How does a small helical protein hold a surface where greasy side chains sit among hydroxyls, amides, carboxylates and loop backbone? Covering the greasy parts usually pays, but any polar group buried along the way needs a partner to replace its water. That is the problem at our site on an acyl-CoA synthetase from Vibrionaceae.

Here is the target: MSFVQRDLNIVVHIHRGKEKHGYELGTRQAWKCGEKAHRVKRIIGVIKGKVTCVIEDVTATLSTVNTNLCHSLDTEGRYIFIGGVCSNEADILVDKHHDLIFQKIKGLGQGHRYFTYDELNVQVRN

And here is our starting minibinder, 66 residues long: SQDEVDFRVLAALTRSALRYGGRPRARRKILEQLDFFERNVRRNPSRLRRRKLRIIRRIRRILRRQ

Computed backbone of the complex, before any changes:
């Protein structure tokens, strides 16, 4: 059994963030989420349920003045997702992101949502 | 503390550089993040600022060797 199975994906709605800051920063910055964020290895940005941005191998940390990549808003108390490598609809940089970009994830609510890798694979294959 | 967060950021950027730095487009995006973070480190004094800058230089060396 692989400990990778307990790692999480977080799915976030990025329509407004992408509009203001582009795919990568709109996906990385600054989410009201709890301590489960520390289990996240991959963050996935969706617009109308469609995957438009995937950032592999991220690390969650609390936003500080040094980590506020957008220069725009006081994000104290929120988590940002740093590191890794970002793919988006226009530029896929990680081979396995081809299986995610453009796919629809069904059953999303309005806020962020966590998936294990197995759970996410089921969601995108349907 | 801010120093603890900053060292976690530097560890994450080091891993990204080691894993993805050989890919030119990924390398450019890692450098953009590193440039932004370095500016903030320089603007916000800390007793550990020189140590953070030393790690940043090491990450840049990793990326140049690619």
């Amino acid at each position: 059994m692989s400990f990778v199975q307990r790692d999480l994906n977080i799915v976030v709605h990025i329509h407004r963030g992408k509009e203001k800051h582009g795919y990568e920063l709109g996906t990385r910055q600054a989410w009201k989420c709890g301590e489960k964020a520390h289990r996240v290895k991959r963050i996935i940005g969706v617009i109308k349920g469609k995957v438009t941005c995937v950032i592999e191998d991220v690390t969650a940390t609390l936003s500080t003045v040094n980590t506020n990549l957008c220069h725009s808003l006081d994000t104290e108390g929120r988590y940002i997702f740093i590191g890794g490598v970002c793919s988006n609809e226009a530029d896929i940089l990680v081979d396995k992101h081809h299986d995610l970009i453009f796919q629809k994830i069904k059953g999303l609510g309005q806020g962020h949502r966590y998936f294990t890798y197995d759970e996410l694979n089921v969601q995108v294959r349907n | 503390s801010q120093d603890e967060v900053d060292f976690r950021v530097l560890a994450a950027l080091t891993r990204s550089a080691l894993r993805y730095g050989g890919r030119p487009r990924a390398r450019r995006k890692i450098l953009e993040q590193l440039d932004f973070f370095e500016r903030n480190v320089r603007r916000n004094p800390s007793r550990l600022r020189r140590r953070k800058l030393r790690i940043i230089r090491r990450i840049r060396r990793i990326l140049r060797r690619q």

The structures are models, and every effect on binding is a computed estimate, untested by experiment. Each variant builds on the best design so far, and only predicted improvements are carried forward.

## Val9Thr and Arg15Met

In the binder's first helix, Val9 rests against target Ile82, and Arg15 hydrogen-bonds to target Thr59. With both replaced, the binder is predicted to underperform the starting design badly. No reliable pose emerges, and we cannot tell which replacement is responsible.

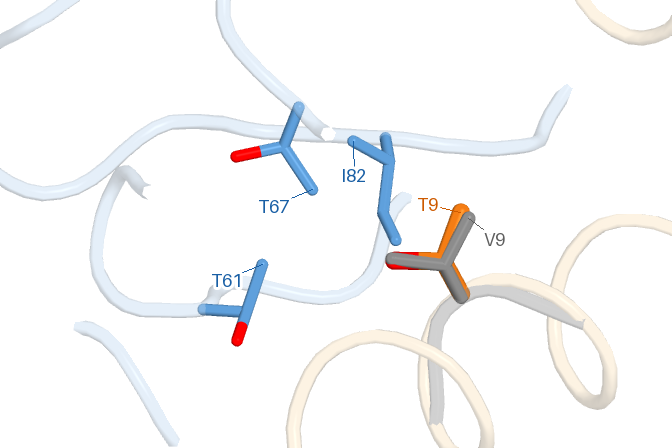
Val9Thr laid onto the earlier pose, with the old side chain gray, the new one orange, and target Thr61, Thr67 and Ile82 blue. Throughout, dashed lines are the polar contacts of just the one model drawn; only those that persist from model to model count as bonds in the text.

## Val41Arg

Val41, in the binder's second helix, only grazes target Asn66. On this prediction, Val41Arg would make binding much weaker. The binder cannot be placed with confidence, and so slight an original contact hardly explains why.

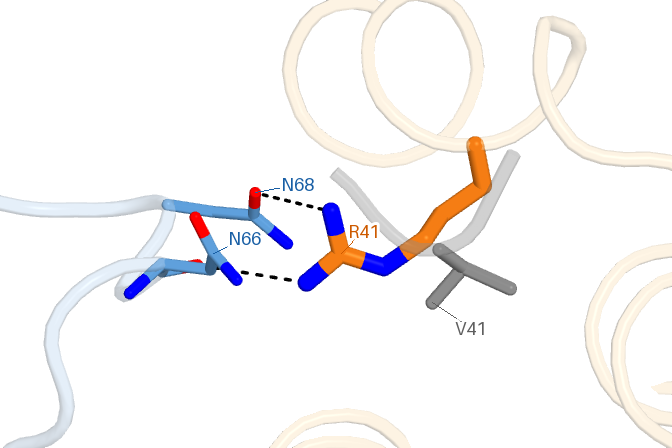
Val41Arg with target Asn66 and Asn68.

## Arg15Met and Asn44Tyr

Arg15, the partner of target Thr59, now changes alongside the binder's loop residue Asn44, which hydrogen-bonds to target Asn66. This variant is expected to bind less readily. Its pose is uncertain; losing either hydrogen bond could account for the decline.

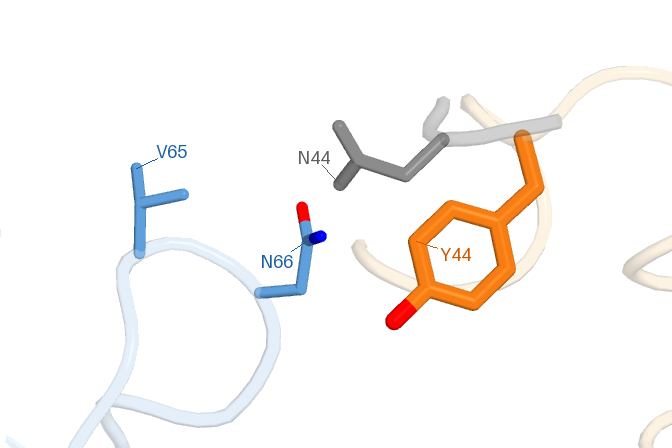
Asn44Tyr with target Val65 and Asn66.

## Asp6Asn

Asp6, in the first helix, lies against target Asn66 and hydrogen-bonds to it. Compared with the best design so far, Asp6Asn is predicted to reduce affinity. We get no dependable pose, but the shapes are so similar that the charge probably matters.

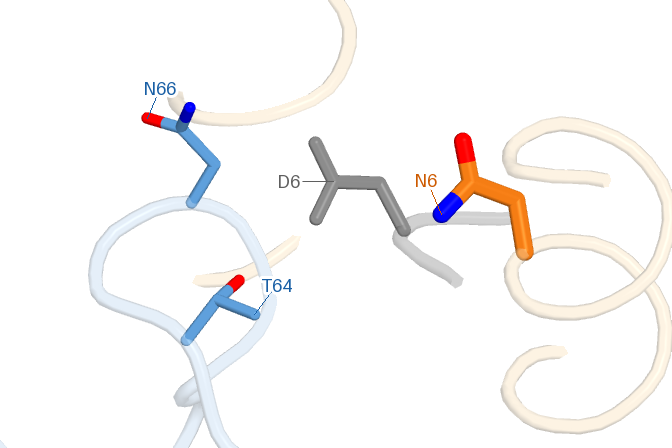
Asp6Asn with target Thr64 and Asn66.

## Arg23Ala and Asn40Lys

Both binder residues hydrogen-bond to target backbone: Arg23, in the loop between the helices, at Leu93, and Asn40, in the second helix, at Asn66. The computed verdict is strongly destabilizing for binding. No clear pose results, perhaps because one or both bonds help position the binder.

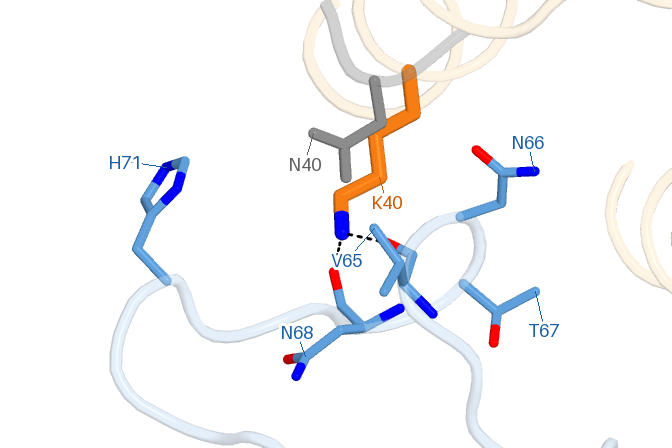
Asn40Lys with target Asn66, Thr67 and Asn68.

## Phe37Glu

Phe37, in the second helix, leans on target Asn66. With Phe37Glu, the modelled binder falls far short of the best design so far. Its placement is unresolved; a carboxylate is probably costly to bury where the ring sat.

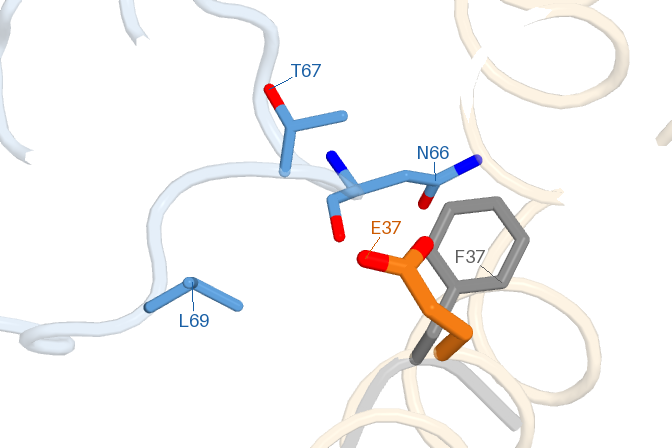
Phe37Glu laid onto the earlier pose, with target Asn66, Thr67 and Leu69.

## Tyr20Ser and Gln33Lys

Tyr20, in the first helix, covers target Asp57, Gly84 and Val85, hydrogen-bonding to the aspartate. Gln33, in the second, hydrogen-bonds to target Glu24. These replacements would make predicted binding much weaker. There is no trustworthy pose. Serine may lack tyrosine's reach, though the lysine could also contribute.

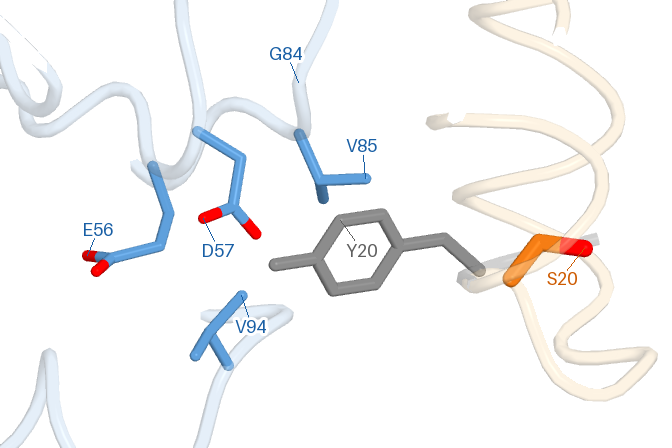
Tyr20Ser laid onto the earlier pose, with target Asp57, Gly84 and Val85.

## Asp35Asn

Asp35, in the second helix, has no lasting contact with the target. With Asp35Asn, the binder is expected to bind about as before, so we keep aspartate. Asparagine finds no partner either. Elsewhere, binder Gln2 meets target Asn66, while binder Lys29 leaves target Leu93.

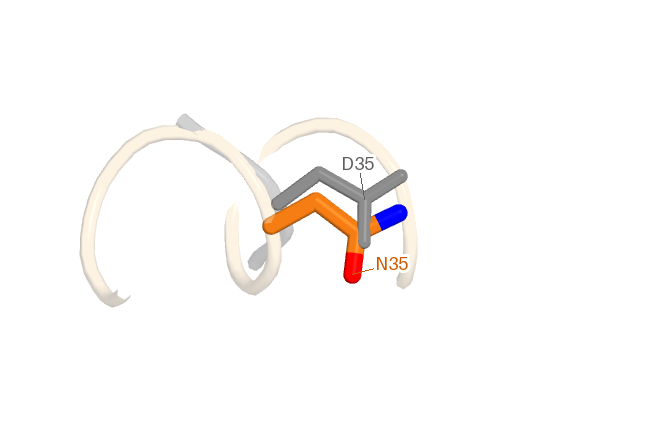
Asp35Asn, with no target residue close enough to draw.

## Arg8Thr

Arg8, in the first helix, just brushes target Ile82. Arg8Thr is predicted to enhance affinity, and we carry it forward. Threonine lightly touches target Thr59 and Thr61, and binder Gln2 meets target Asn66. That last contact also appears in the neutral Asp35Asn variant, so the contacts leave this gain unexplained.

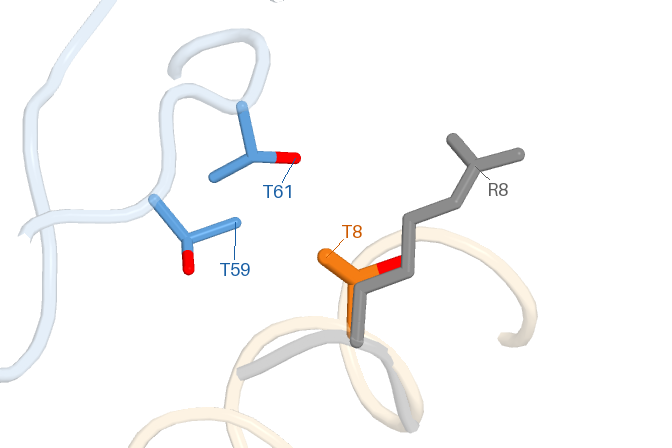
Arg8Thr with target Thr59 and Thr61.

## Val41Asn

We return to binder Val41 and its glancing contact with target Asn66. The computed verdict on Val41Asn is destabilizing for binding. Asparagine makes the same faint contact. Since arginine also fares poorly, this position may prefer a compact nonpolar side chain.

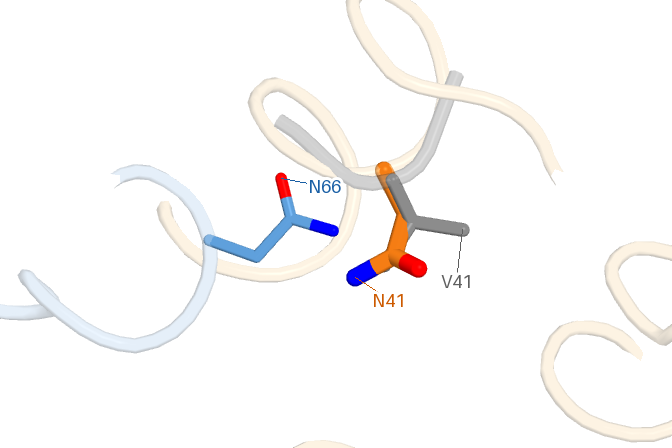
Val41Asn with target Asn66.

## Arg23Leu

Here the binder's loop residue Arg23, hydrogen-bonded to the backbone of target Leu93, changes alone. The variant is predicted to underperform the best design so far by a wide margin. Leucine makes no stable contact, and binder Arg25 and Phe36 lose target Leu93 and Leu69, respectively. Arginine's bond, which neither leucine nor alanine can supply, may steady the wider interface.

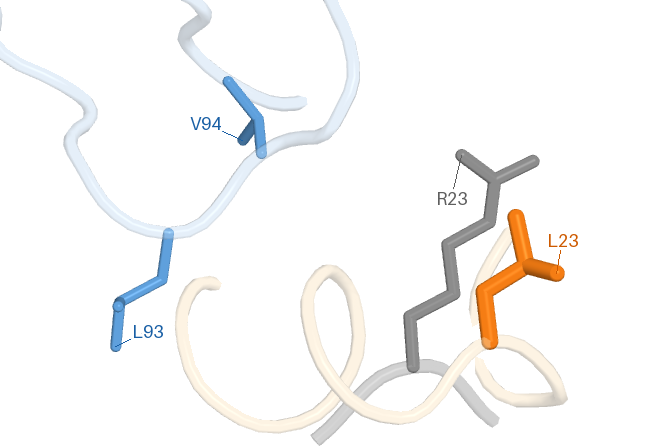
Arg23Leu with target Leu93 and Val94.

## Phe36Asp and Asn40Leu

In the second helix, Phe36 sits against target Asn68, Leu69 and His71, while Asn40 bonds to the backbone of target Asn66. On this prediction, the pair would weaken binding. Aspartate retains only Leu69, and leucine touches Asn66 without the bond. Binder Val5 loses contact with target Thr61, and binder Asp6 and Phe37 no longer nestle against Asn66. Either replacement might loosen the fit.

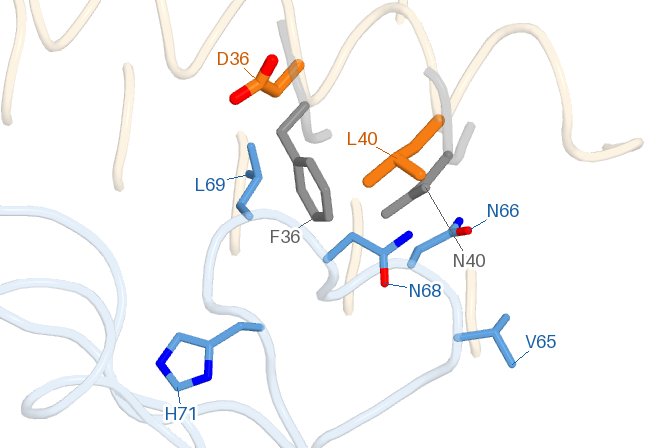
Phe36Asp and Asn40Leu with target Asn66, Asn68, Leu69 and His71.

## Ser16Gln

Ser16, in the first helix, hydrogen-bonds to the backbone of target Gly84. With Ser16Gln, the binder is expected to bind far less readily. No convincing pose appears; glutamine may be too long for so close an approach.

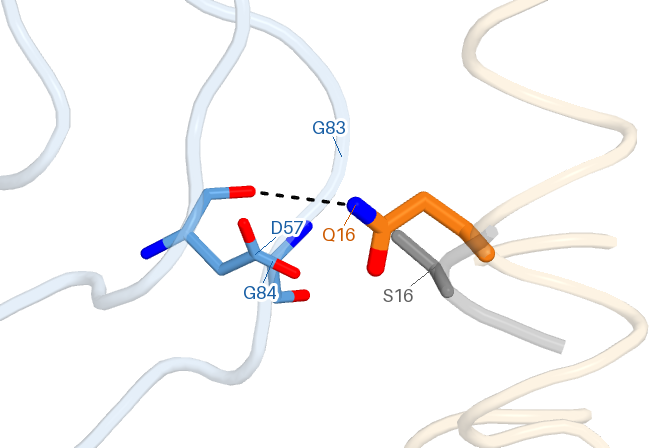
Ser16Gln with target Asp57, Gly83 and Gly84.

## Val5Asp and Phe36Asn

Val5, in the first helix, touches target Thr61 and Thr64; binder Phe36 covers target Asn68, Leu69 and His71. Compared with the best design so far, this pair is predicted to enhance affinity greatly, and we keep both.

Asp5 hydrogen-bonds to Thr61 and still touches Thr64, while Asn36 rests on Leu69 and bonds to its backbone. Binder Thr8 settles against target Thr61, and binder Val9 and Phe37 against target Thr67, although binder Gln2 lets go of Thr64. Giving polar groups partners probably helps, but we cannot credit either replacement alone.

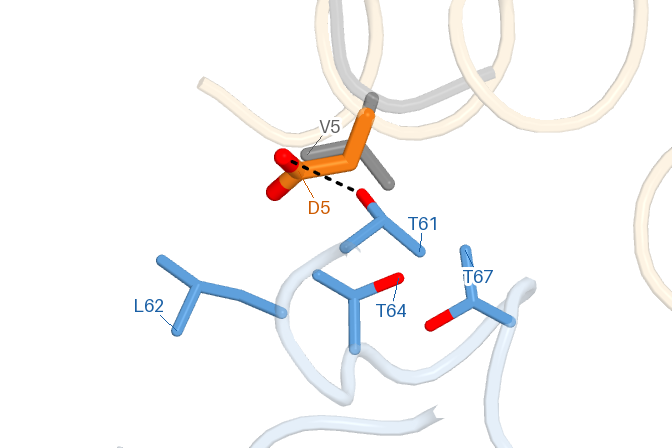
Val5Asp with target Thr61, Leu62, Thr64 and Thr67.

## Gln33Leu and Asn44Gln

Binder Gln33 hydrogen-bonds to target Glu24, and the binder's loop residue Asn44 touches target Val65 and bonds to Asn66. The computed verdict is stabilizing for binding, so both replacements stay. Leu33 lies against Glu24 and Gln44 against Val65 and Asn66, while binder Tyr20 fits less closely against target Asp57. Both replaced residues give up hydrogen bonds, which perhaps offered little over bonds to water.

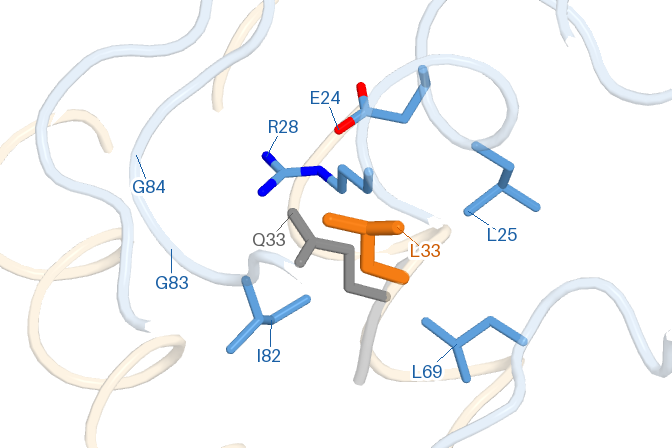
Gln33Leu with target Glu24, Leu25, Leu69 and Ile82.

## Tyr20Thr and Lys29Tyr

Binder Tyr20 bonds to target Asp57 and covers Gly84 and Val85; Lys29, in the second helix, touches target Leu93. The modelled variant greatly underperforms the best design so far.

Thr20 holds no contact, Tyr29 meets target Leu25, Arg28, Leu69 and Ile82, and the pose shifts. The first helix finds new contacts, but binder Asp5 loses its bond to target Thr61 and its contact with Thr64. As with serine, a short residue at position 20 may forfeit an anchor, though Tyr29 could also drive the shift.

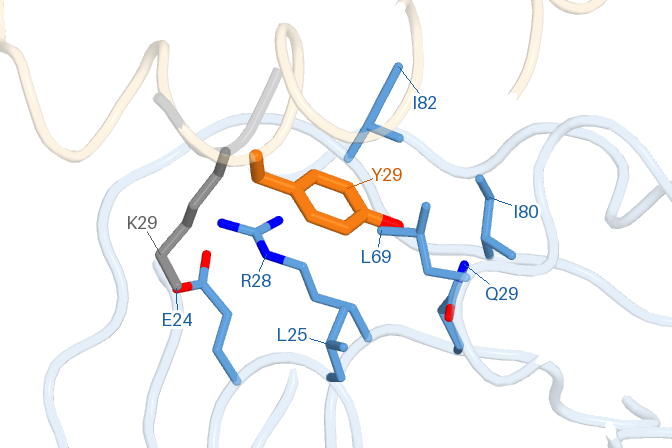
Lys29Tyr, the old binder laid onto the new pose, with target Leu25, Arg28, Leu69 and Ile82.

## Asp5Val and Lys29Arg

Binder Asp5 now hydrogen-bonds to target Thr61 and the Leu62 backbone, and binder Lys29 touches target Leu93. On this prediction, replacing both would weaken binding. Valine contacts target Thr61 and Thr64 without those bonds, and Arg29 forms a salt bridge with target Glu24. Binder Ser16 and Tyr20 gain contacts, while Thr8, Val9 and Leu33 lose some. The missing hydrogen bonds may outweigh the bridge, although neither replacement is tested alone.

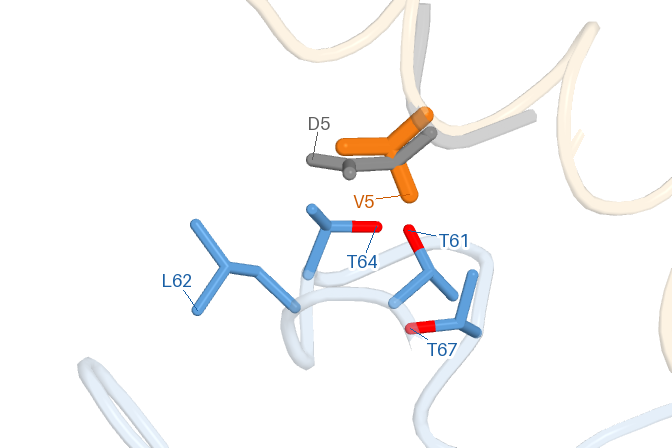
Asp5Val with target Thr61, Leu62 and Thr64.

## What the target wants

The best design overall carries Val5Asp, Arg8Thr, Gln33Leu, Phe36Asn and Asn44Gln. Its interface is confidently modelled, and its predicted binding is far better than at the start.

Here is its sequence: SQDEDDFTVLAALTRSALRYGGRPRARRKILELLDNFERNVRRQPSRLRRRKLRIIRRIRRILRRQ

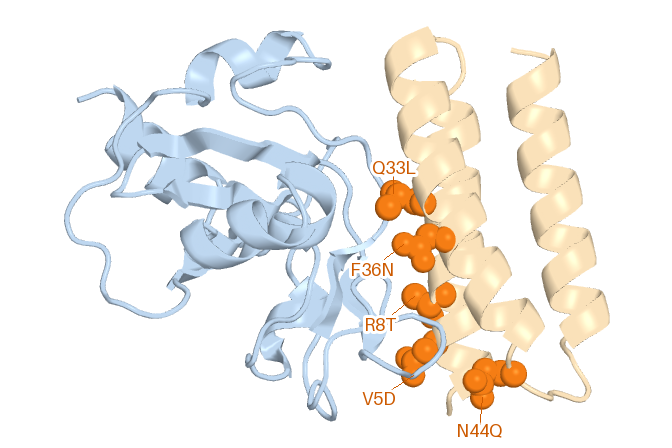
The final complex, with the target pale blue, the binder pale orange and the changed side chains as orange spheres.

Along the binder's first helix, the predictions favor aspartates at positions 5 and 6, facing target Thr61 and Asn66, with threonine at 8 and nonpolar residues at 9, 12 and 13 over target Ile82. They favor a small serine at 16 against the target's Gly84 backbone, and tyrosine's reach at 20.

In the connecting loop, they favor arginine at 23, bonded to target backbone. Binder Arg19 and Arg25 form salt bridges with target Asp57 and Asp91, though neither is varied. Further along, the favored design has leucine at 33, phenylalanine at 37, valine at 41, and amides at 36, 40 and 44 facing the target loop from Val65 to His71.

Several of these preferences rest on paired replacements and remain tentative. The single replacements give the clearest predicted warnings: avoid neutralizing position 6, lengthening 16, making 23 nonpolar, putting a carboxylate at 37, or making 41 polar.